# Substitutions in a minibinder against Cohnella L-rhamnose mutarotase

The binder covered a patch of Cohnella L-rhamnose mutarotase formed by two helical stretches and a loop, where isoleucine, leucine and proline side chains lay among charged residues. The starting design was an 81-residue minibinder with three helices.

Target sequence: MKRHAYRMSVKKGCEEIYIKHHEQVLPGLLQALKESGIRNYSIFMDGTDLFAYMECDDIDGAWAYVRSHPANEEWSILLTPIMALVDSKDVEPRMKPMKEVFRLDDE

Starting binder sequence: DRYDIMIEIYDNFVFIYKYMKKHVSGGGSESDRELRRLFREYRRIMIELIEGVDDLSDEEFQEIYDELDEVFEKIMEIINQ

Predicted complex (target, then binder):
Amino acid sequence: MKRHAYRMSVKKGCEEIYIKHHEQVLPGLLQALKESGIRNYSIFMDGTDLFAYMECDDIDGAWAYVRSHPANEEWSILLTPIMALVDSKDVEPRMKPMKEVFRLDDE
Amino acid sequence: DRYDIMIEIYDNFVFIYKYMKKHVSGGGSESDRELRRLFREYRRIMIELIEGVDDLSDEEFQEIYDELDEVFEKIMEIINQ
Repeated sequence: MKRHAYRMSVKKGCEEIYIKHHEQVLPGLLQALKESGIRNYSIFMDGTDLFAYMECDDIDGAWAYVRSHPANEEWSILLTPIMALVDSKDVEPRMKPMKEVFRLDDE
Repeated sequence: DRYDIMIEIYDNFVFIYKYMKKHVSGGGSESDRELRRLFREYRRIMIELIEGVDDLSDEEFQEIYDELDEVFEKIMEIINQ
């Protein structure tokens, strides 16, 4: 299964808001993510820096599916105000792809 | 302080959104249309405070916060009808 990593960022002072908002992710978004084929999705935070890791064989198809889902629109309306690197007019948080530079073989 | 205020205004933002989703149809009632308009205004002003949290003077921050609180009061008047 192919691996993907992304950088995101929260606005300064919004770290606690981000954490609280992720304590209970919208059930519809959780369902959409599971249906998209994304697996092992984790988000790590250090200050305002966010690092997302996930596995998916067709990541472009998965994101297209999630973006079309009504729950993603709701999540983006709520989340975009506290995310950095995005305009307030953006409909979803901006994710910057990261290059994989090492993987220990998981035999 | 300002970061505590940011948490409060965001919690209010989420509350208003959840209320609208539960109780406001896509219908044409004047109260529903006004509530949607006020929500967009609340969101706009909230973003202004968040983006300016470190750069606004105390006077500027208070003025924008007062504008936001005024919008919030109008929203709560509609919700409590």

None of these binders was made or assayed, and all structures and effects on binding were computed. Each mutant was compared with the parent sequence, meaning the best design up to that point. All substitutions were in the binder.

## Mutant 1

Isoleucine 7 to glutamate, with glutamate 51 to aspartate, was expected to enhance affinity. Glu7, in the first helix, still lay against target Ile17, and Asp51, in the second, kept the salt bridge to target Lys11. These unchanged contacts did not explain the gain. Both substitutions were carried forward.

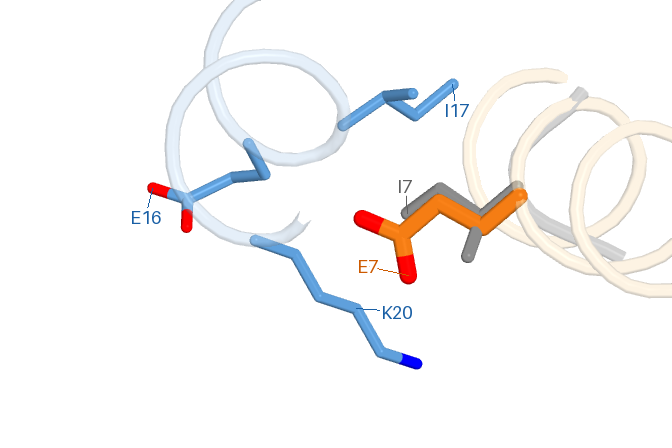
Isoleucine 7 to glutamate, with the old side chain gray, the new one orange, and target Glu16, Ile17 and Lys20 blue. Only one of the repeated predictions is pictured each time, with dashes for its possible hydrogen bonds; some don't hold up in repeat predictions, and the text doesn't count them.

## Mutant 2

Methionine 46 to serine and isoleucine 50 to tryptophan were expected to reduce affinity sharply. In the parent sequence, these second-helix residues rested on target Pro81 and Lys11, respectively. The mutant could not be placed reliably, so lost hydrophobic cover and crowding by tryptophan remained only possibilities. Neither substitution was kept.

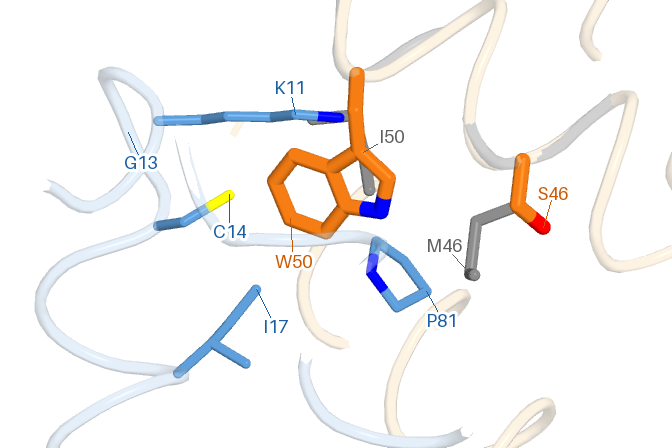
Isoleucine 50 to tryptophan and methionine 46 to serine, overlaid on the parent pose near target Lys11, Cys14 and Pro81.

## Mutant 3

With lysine 18 to histidine and tyrosine 65 to threonine, enhanced affinity was expected, and both entered the parent sequence. Lys18 had made no lasting contact, whereas His18 grazed target Glu74 and Leu78. Position 65, in the third helix, stayed out of contact. The light new touch may have helped, but neither substitution was tried alone.

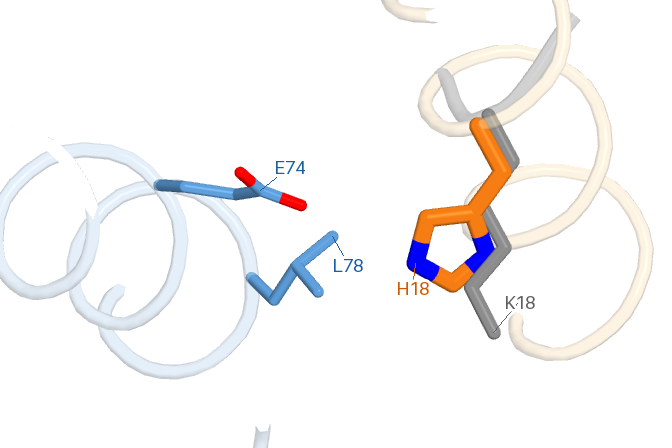
Lysine 18 to histidine beside target Glu74 and Leu78.

## Mutant 4

Glutamate 7 to arginine was paired with methionine 46 to histidine, and a large reduction in affinity was predicted. No dependable complex emerged, and the pair was dropped. One substitution reversed a charge beside target Ile17, while the other put a polar ring where methionine had covered target Pro81. Either could have been responsible.

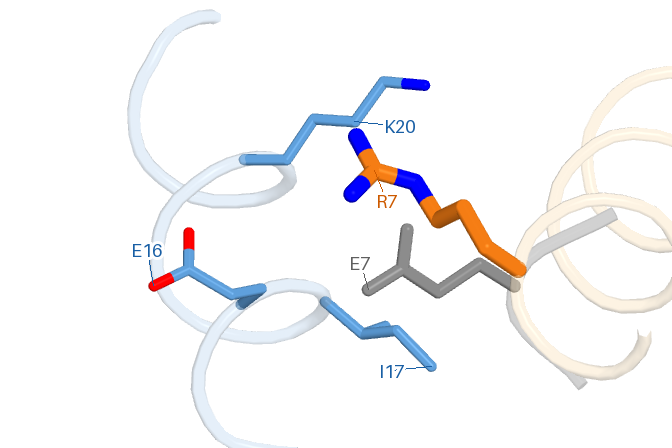
Glutamate 7 to arginine, overlaid on the parent pose near target Glu16, Ile17 and Lys20.

## Mutant 5

Tyrosine 3 to isoleucine and isoleucine 50 to threonine were expected to reduce affinity and were set aside. Ile3 only brushed target Gly13, where tyrosine had packed. Thr50 hydrogen-bonded to target Lys11 and the Pro81 backbone and met Cys14, while binder Arg43 lost its hydrogen bond to target Thr80. The new polar contacts apparently did not repay the losses.

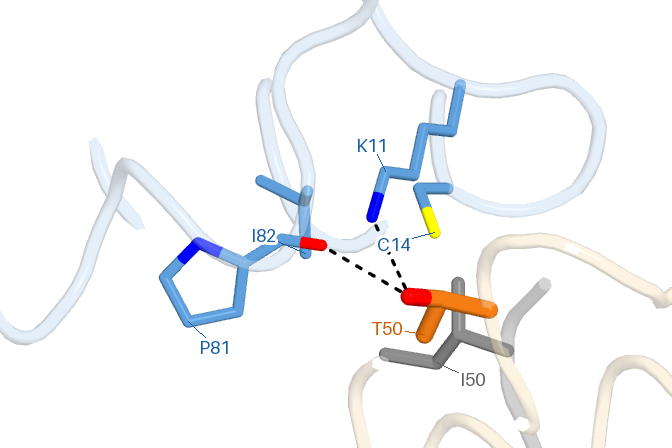
Isoleucine 50 to threonine among target Lys11, Cys14, Pro81 and Ile82.

## Mutant 6

Tyrosine 3 to glutamate, together with phenylalanine 39 to leucine, reduced the expected affinity. Glu3 still met target Gly13, but the smaller Leu39 no longer reached target Ile77. Binder Phe13 also left target Pro81, and binder Arg43 lost its bond to target Thr80. Thinner hydrophobic packing was a plausible cause, and the parent sequence stood.

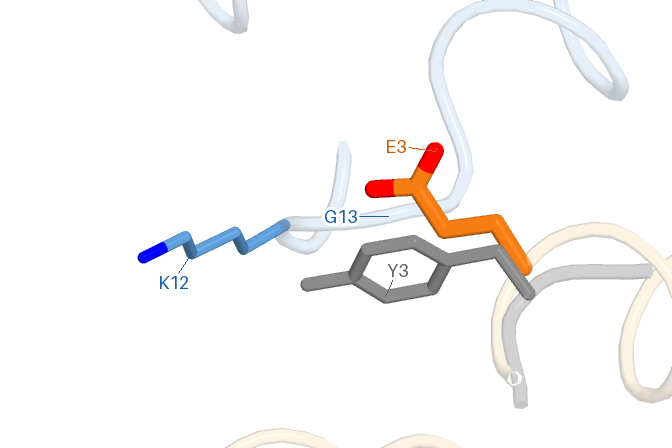
Tyrosine 3 to glutamate beside target Lys12 and Gly13.

## Mutant 7

Tyrosine 17 to valine, lysine 21 to phenylalanine and glutamate 67 to glutamine were together expected to enhance affinity. Val17 kept target Ile77 and Leu78 but gave up Glu74. Phe21 spread across target Glu73, Glu74 and Ile77, where lysine had met only Glu74. Gln67, in the third helix, made no steady contact.

Elsewhere, binder Asp11 gained a hydrogen bond to target His21 and binder Val14 reached target Leu78, while binder Phe39 and Arg43 loosened from target Ile77 and Thr80. A small residue one turn from an aromatic ring may have let the first helix settle more closely. All three substitutions were carried forward.

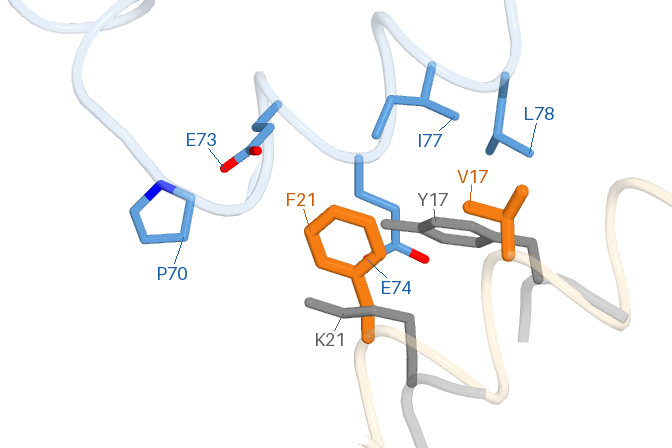
Tyrosine 17 to valine and lysine 21 to phenylalanine against target Glu73, Glu74, Ile77 and Leu78.

## Mutant 8

Arginine 43 to methionine and isoleucine 75 to methionine were expected to leave affinity about the same. Met43 packed against target Thr80 and Pro81, which arginine had only skimmed, and position 75 remained out of contact. The added packing brought no evident benefit, and neither substitution was adopted.

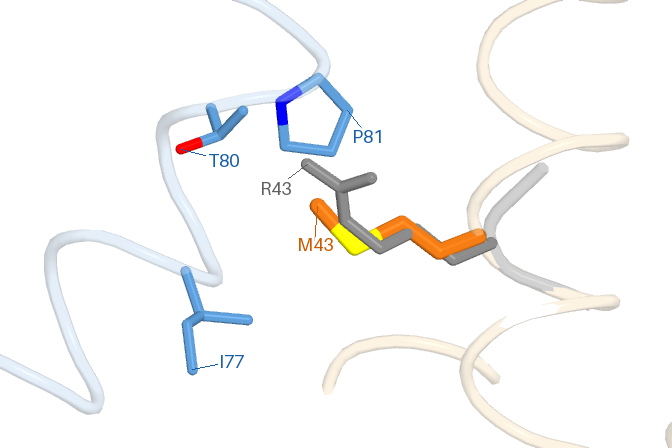
Arginine 43 to methionine near target Ile77, Thr80 and Pro81.

## Mutant 9

Phenylalanine 13 to proline, phenylalanine 21 to tyrosine and arginine 43 to lysine were expected to reduce affinity greatly and were discarded. The binding arrangement was uncertain. Phe13 had covered target Ile77, Leu78 and Pro81, and proline would both remove that ring and tend to break the helix, making it the likeliest, though unproven, cause.

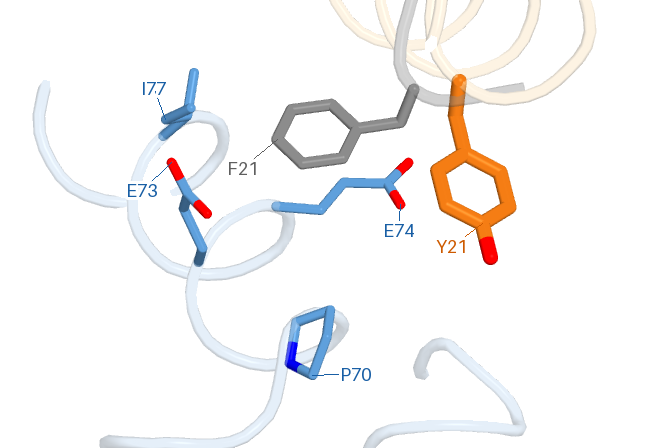
Phenylalanine 21 to tyrosine, overlaid on the parent pose near target Glu73, Glu74 and Ile77.

## Mutant 10

For valine 17 to isoleucine with histidine 18 to phenylalanine, the prediction was much reduced affinity. Ile17 kept target Ile77 and Leu78, and Phe18 reached target Leu26 and Leu78. However, binder Asp11 lost its bond to target His21, and binder Phe21 left target Glu73. The extra bulk may have shifted the helix. The pair was not retained.

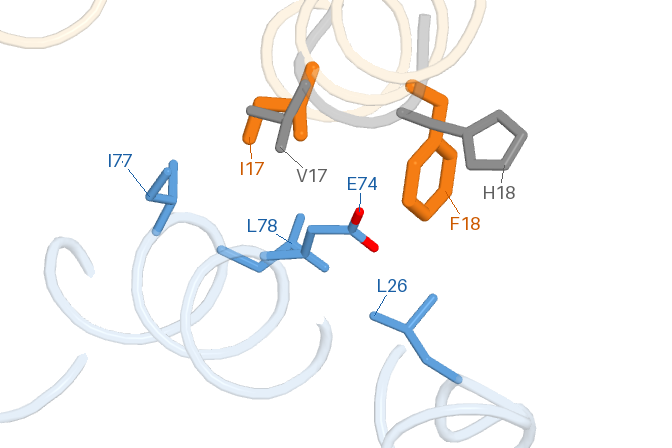
Valine 17 to isoleucine and histidine 18 to phenylalanine with target Leu26, Glu74, Ile77 and Leu78.

## Mutant 11

Glutamate 7 to methionine and arginine 43 to methionine left expected affinity essentially unchanged, so the parent sequence stayed. By this stage Glu7 formed a salt bridge with target Lys20. Met7 instead lay along target Glu16, Ile17 and Lys20, perhaps an even trade of charge pairing for packing. Met43 only grazed target Ile77 and Pro81.

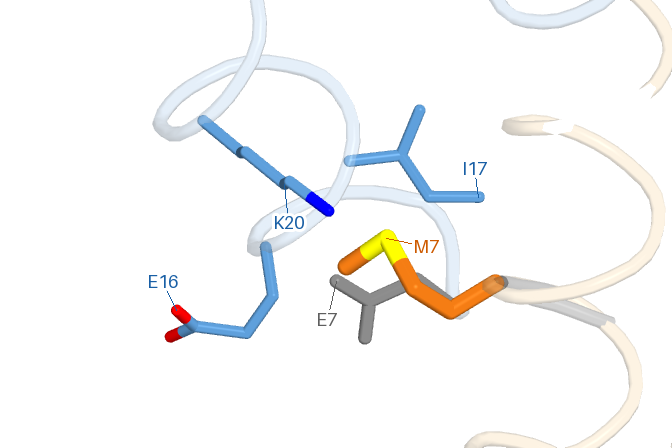
Glutamate 7 to methionine beside target Glu16, Ile17 and Lys20.

## Mutant 12

Tyrosine 3 to lysine, combined with glutamate 7 to methionine, was expected to make little difference to affinity. Lys3 exchanged packing on target Gly13 for a salt bridge to Glu16, Met7 packed as in the previous mutant, and binder Met6 lost target Gly13. Gains and losses seemed to balance, and neither substitution was kept.

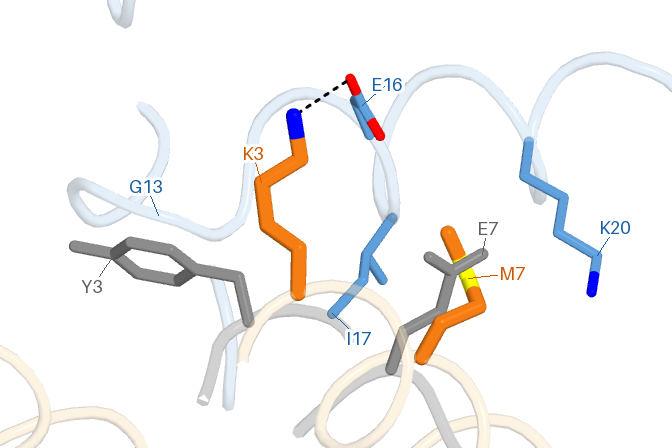
Glutamate 7 to methionine and tyrosine 3 to lysine near target Gly13, Glu16, Ile17 and Lys20.

## Mutant 13

Tyrosine 3 to glutamine, phenylalanine 21 to histidine and isoleucine 50 to methionine were expected to reduce affinity markedly and were rejected. Gln3 hydrogen-bonded to the backbone of target Gly13 and Met50 settled on target Ile82, but the binder's new histidine retained only target Glu74.

Binder Glu7 lost its salt bridge to target Lys20, and target His21 parted from binder Asp11 and Val14, bonding instead to binder Tyr10. This suggested a less favorable seating of the first helix.

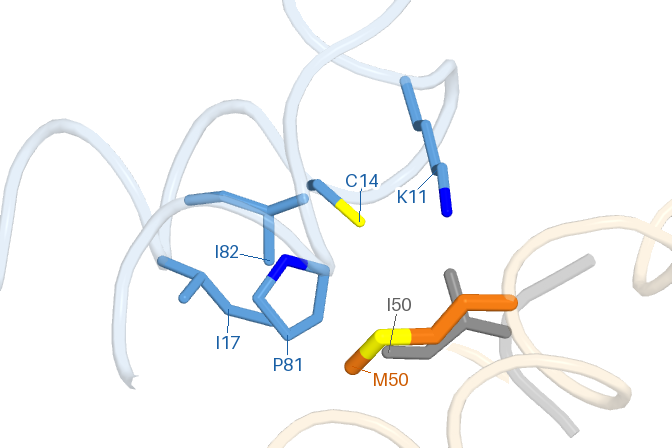
Isoleucine 50 to methionine among target Lys11, Cys14, Pro81 and Ile82.

## Mutant 14

Phenylalanine 13 to leucine and arginine 43 to leucine brought a steep reduction in expected affinity and were dropped. Leu13 lost target Ile77 and scarcely reached Leu78 and Pro81, while binder Tyr10 and Asp11 lost target His21. New packing, including Leu43 on target Pro81, apparently could not replace the broad aromatic ring.

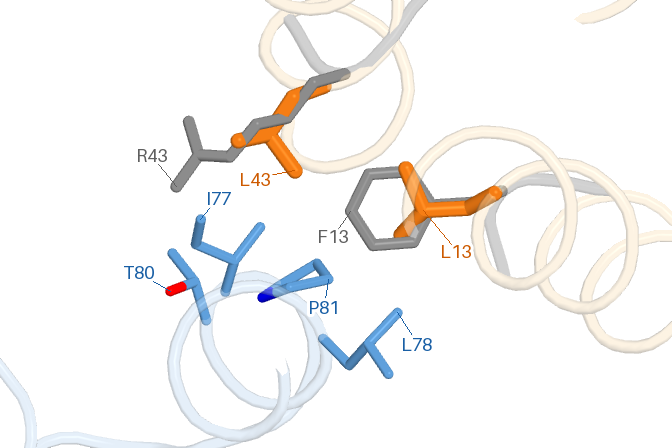
Phenylalanine 13 to leucine and arginine 43 to leucine facing target Ile77, Leu78, Thr80 and Pro81.

## Mutant 15

Histidine 18 to tyrosine and aspartate 54 to tyrosine were expected to reduce affinity strongly. Tyr18 found no stable partner, and Tyr54 leaned on target Lys12 without the former salt bridge. Binder Glu7 also lost its bridge to target Lys20, and binder Asp11 and Val14 left target His21. Lost charge pairing probably contributed, and the parent sequence was retained.

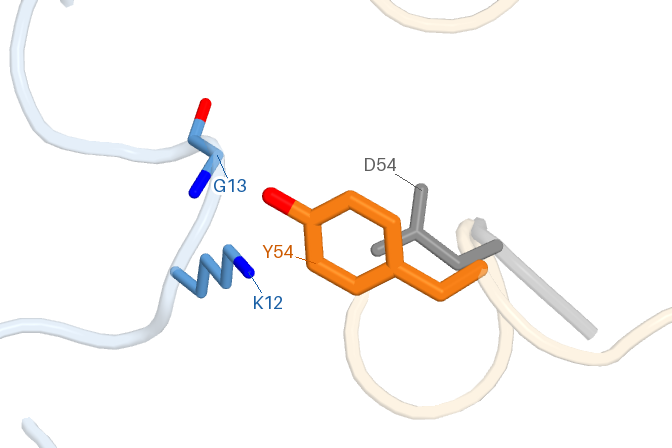
Aspartate 54 to tyrosine beside target Lys12 and Gly13.

## Mutant 16

After tyrosine 10 to alanine and isoleucine 47 to valine, reduced affinity was expected. Tyr10 had touched target Ile17, His21 and Ile82 and hydrogen-bonded to the Leu78 backbone, whereas Ala10 reached only Ile17. Neighboring binder residues also lost contact with target Ile17 and His21. Since Val47 still met target Pro81, the missing tyrosine seemed the likelier cause. Neither was adopted.

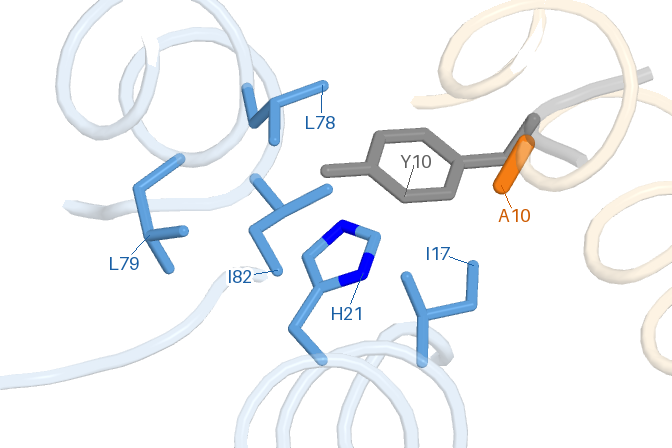
Tyrosine 10 to alanine among target Ile17, His21, Leu78 and Ile82.

## Mutant 17

Methionine 46 to phenylalanine and aspartate 51 to glycine were expected to reduce affinity and were not kept. Phe46 preserved the contact with target Pro81, but Gly51 gave up the salt bridge to target Lys11. Both that loss and glycine's tendency to destabilize helices may have mattered.

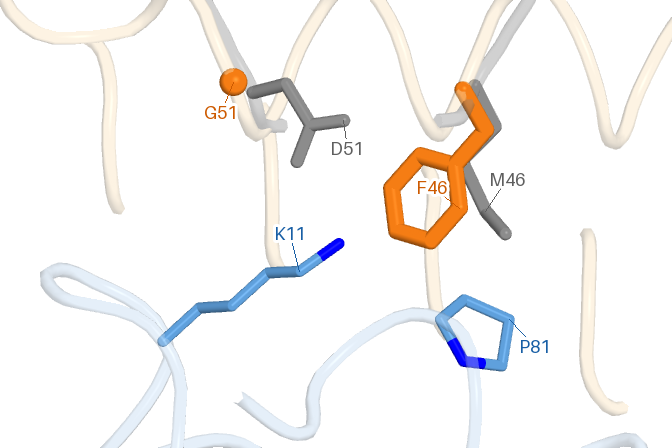
Methionine 46 to phenylalanine and aspartate 51 to glycine near target Lys11 and Pro81.

## Mutant 18

Valine 17 to lysine, with phenylalanine 39 to tyrosine, was expected to reduce affinity by a wide margin. Val17 had rested on target Ile77 and Leu78, and Phe39 had brushed Ile77. A charge and a hydroxyl may have suited this nonpolar patch poorly, although no reliable complex was available to show it. Both were discarded.

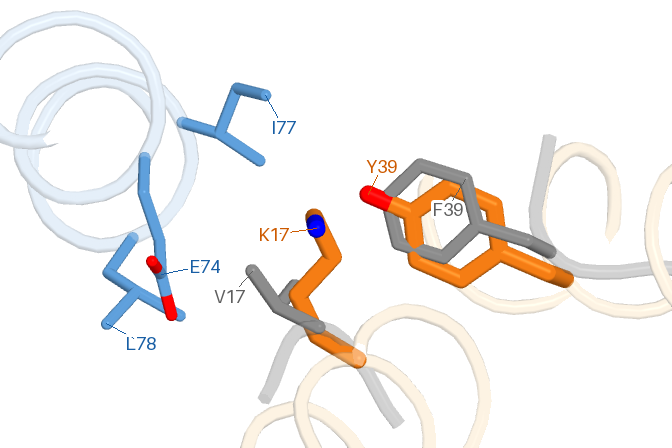
Valine 17 to lysine and phenylalanine 39 to tyrosine, overlaid on the parent pose near target Glu74, Ile77 and Leu78.

## Mutant 19

Glutamate 7 to valine and tyrosine 10 to histidine reduced the predicted affinity, leaving the parent sequence in place. Val7 kept target Ile17 but could not pair with Lys20. His10 hydrogen-bonded to target His21, which lost binder Asp11 and Val14. The shorter ring also missed target Ile82 and the Leu78 backbone, suggesting that tyrosine's reach mattered.

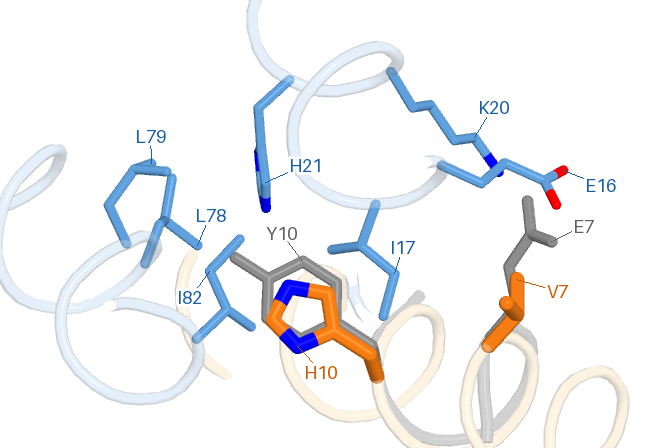
Tyrosine 10 to histidine and glutamate 7 to valine with target Ile17, Lys20, His21, Leu78 and Ile82.

## The resulting design and what the target favored

Mutant 7 was the best overall and was expected to have far higher affinity than the starting design. It carried Glu7 and Asp51 from mutant 1, His18 and Thr65 from mutant 3, and its own Val17, Phe21 and Gln67.

Final binder sequence: DRYDIMEEIYDNFVFIVHYMFKHVSGGGSESDRELRRLFREYRRIMIELIDGVDDLSDEEFQEITDQLDEVFEKIMEIINQ

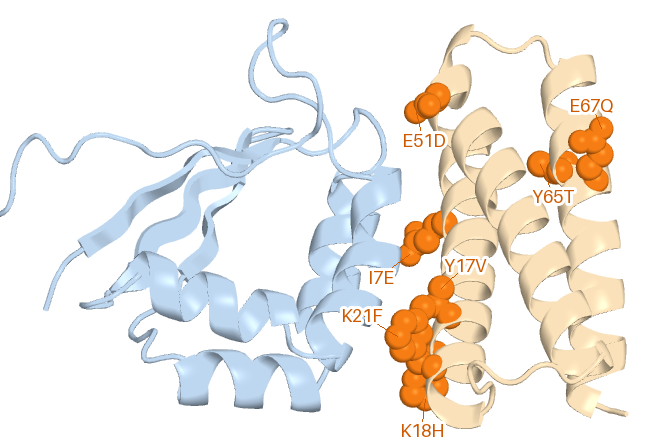
The final complex, with the target pale blue, the binder pale orange and side chains differing from the start as orange spheres.

Because substitutions always came in groups, preferences at single positions remained inferences. The predictions favored a first helix with tyrosine at 10 reaching the backbone of target Leu78, phenylalanine at 13 over target Ile77, Leu78 and Pro81, compact valines at 14 and 17, and phenylalanine at 21 across target Glu73, Glu74 and Ile77. In the second helix, they favored nonpolar Met46, Ile47 and Ile50 around target Pro81.

Acidic binder residues complemented the target's lysines: Glu7 and Asp11 paired with Lys20, Asp51 with Lys11, and Asp54 with Lys12. Every mutant seen to lose the bond from binder Asp11 to target His21 had lower predicted affinity. Binder positions 3, 7 and 43 tolerated some alternatives without gain.

The predictions disfavored combinations that shrank the binder's aromatic residues at 10, 13 or 21, put proline in the first helix, placed a charge at 17 or a polar residue at 46, enlarged 18 or 50, or removed the acids at 51 and 54.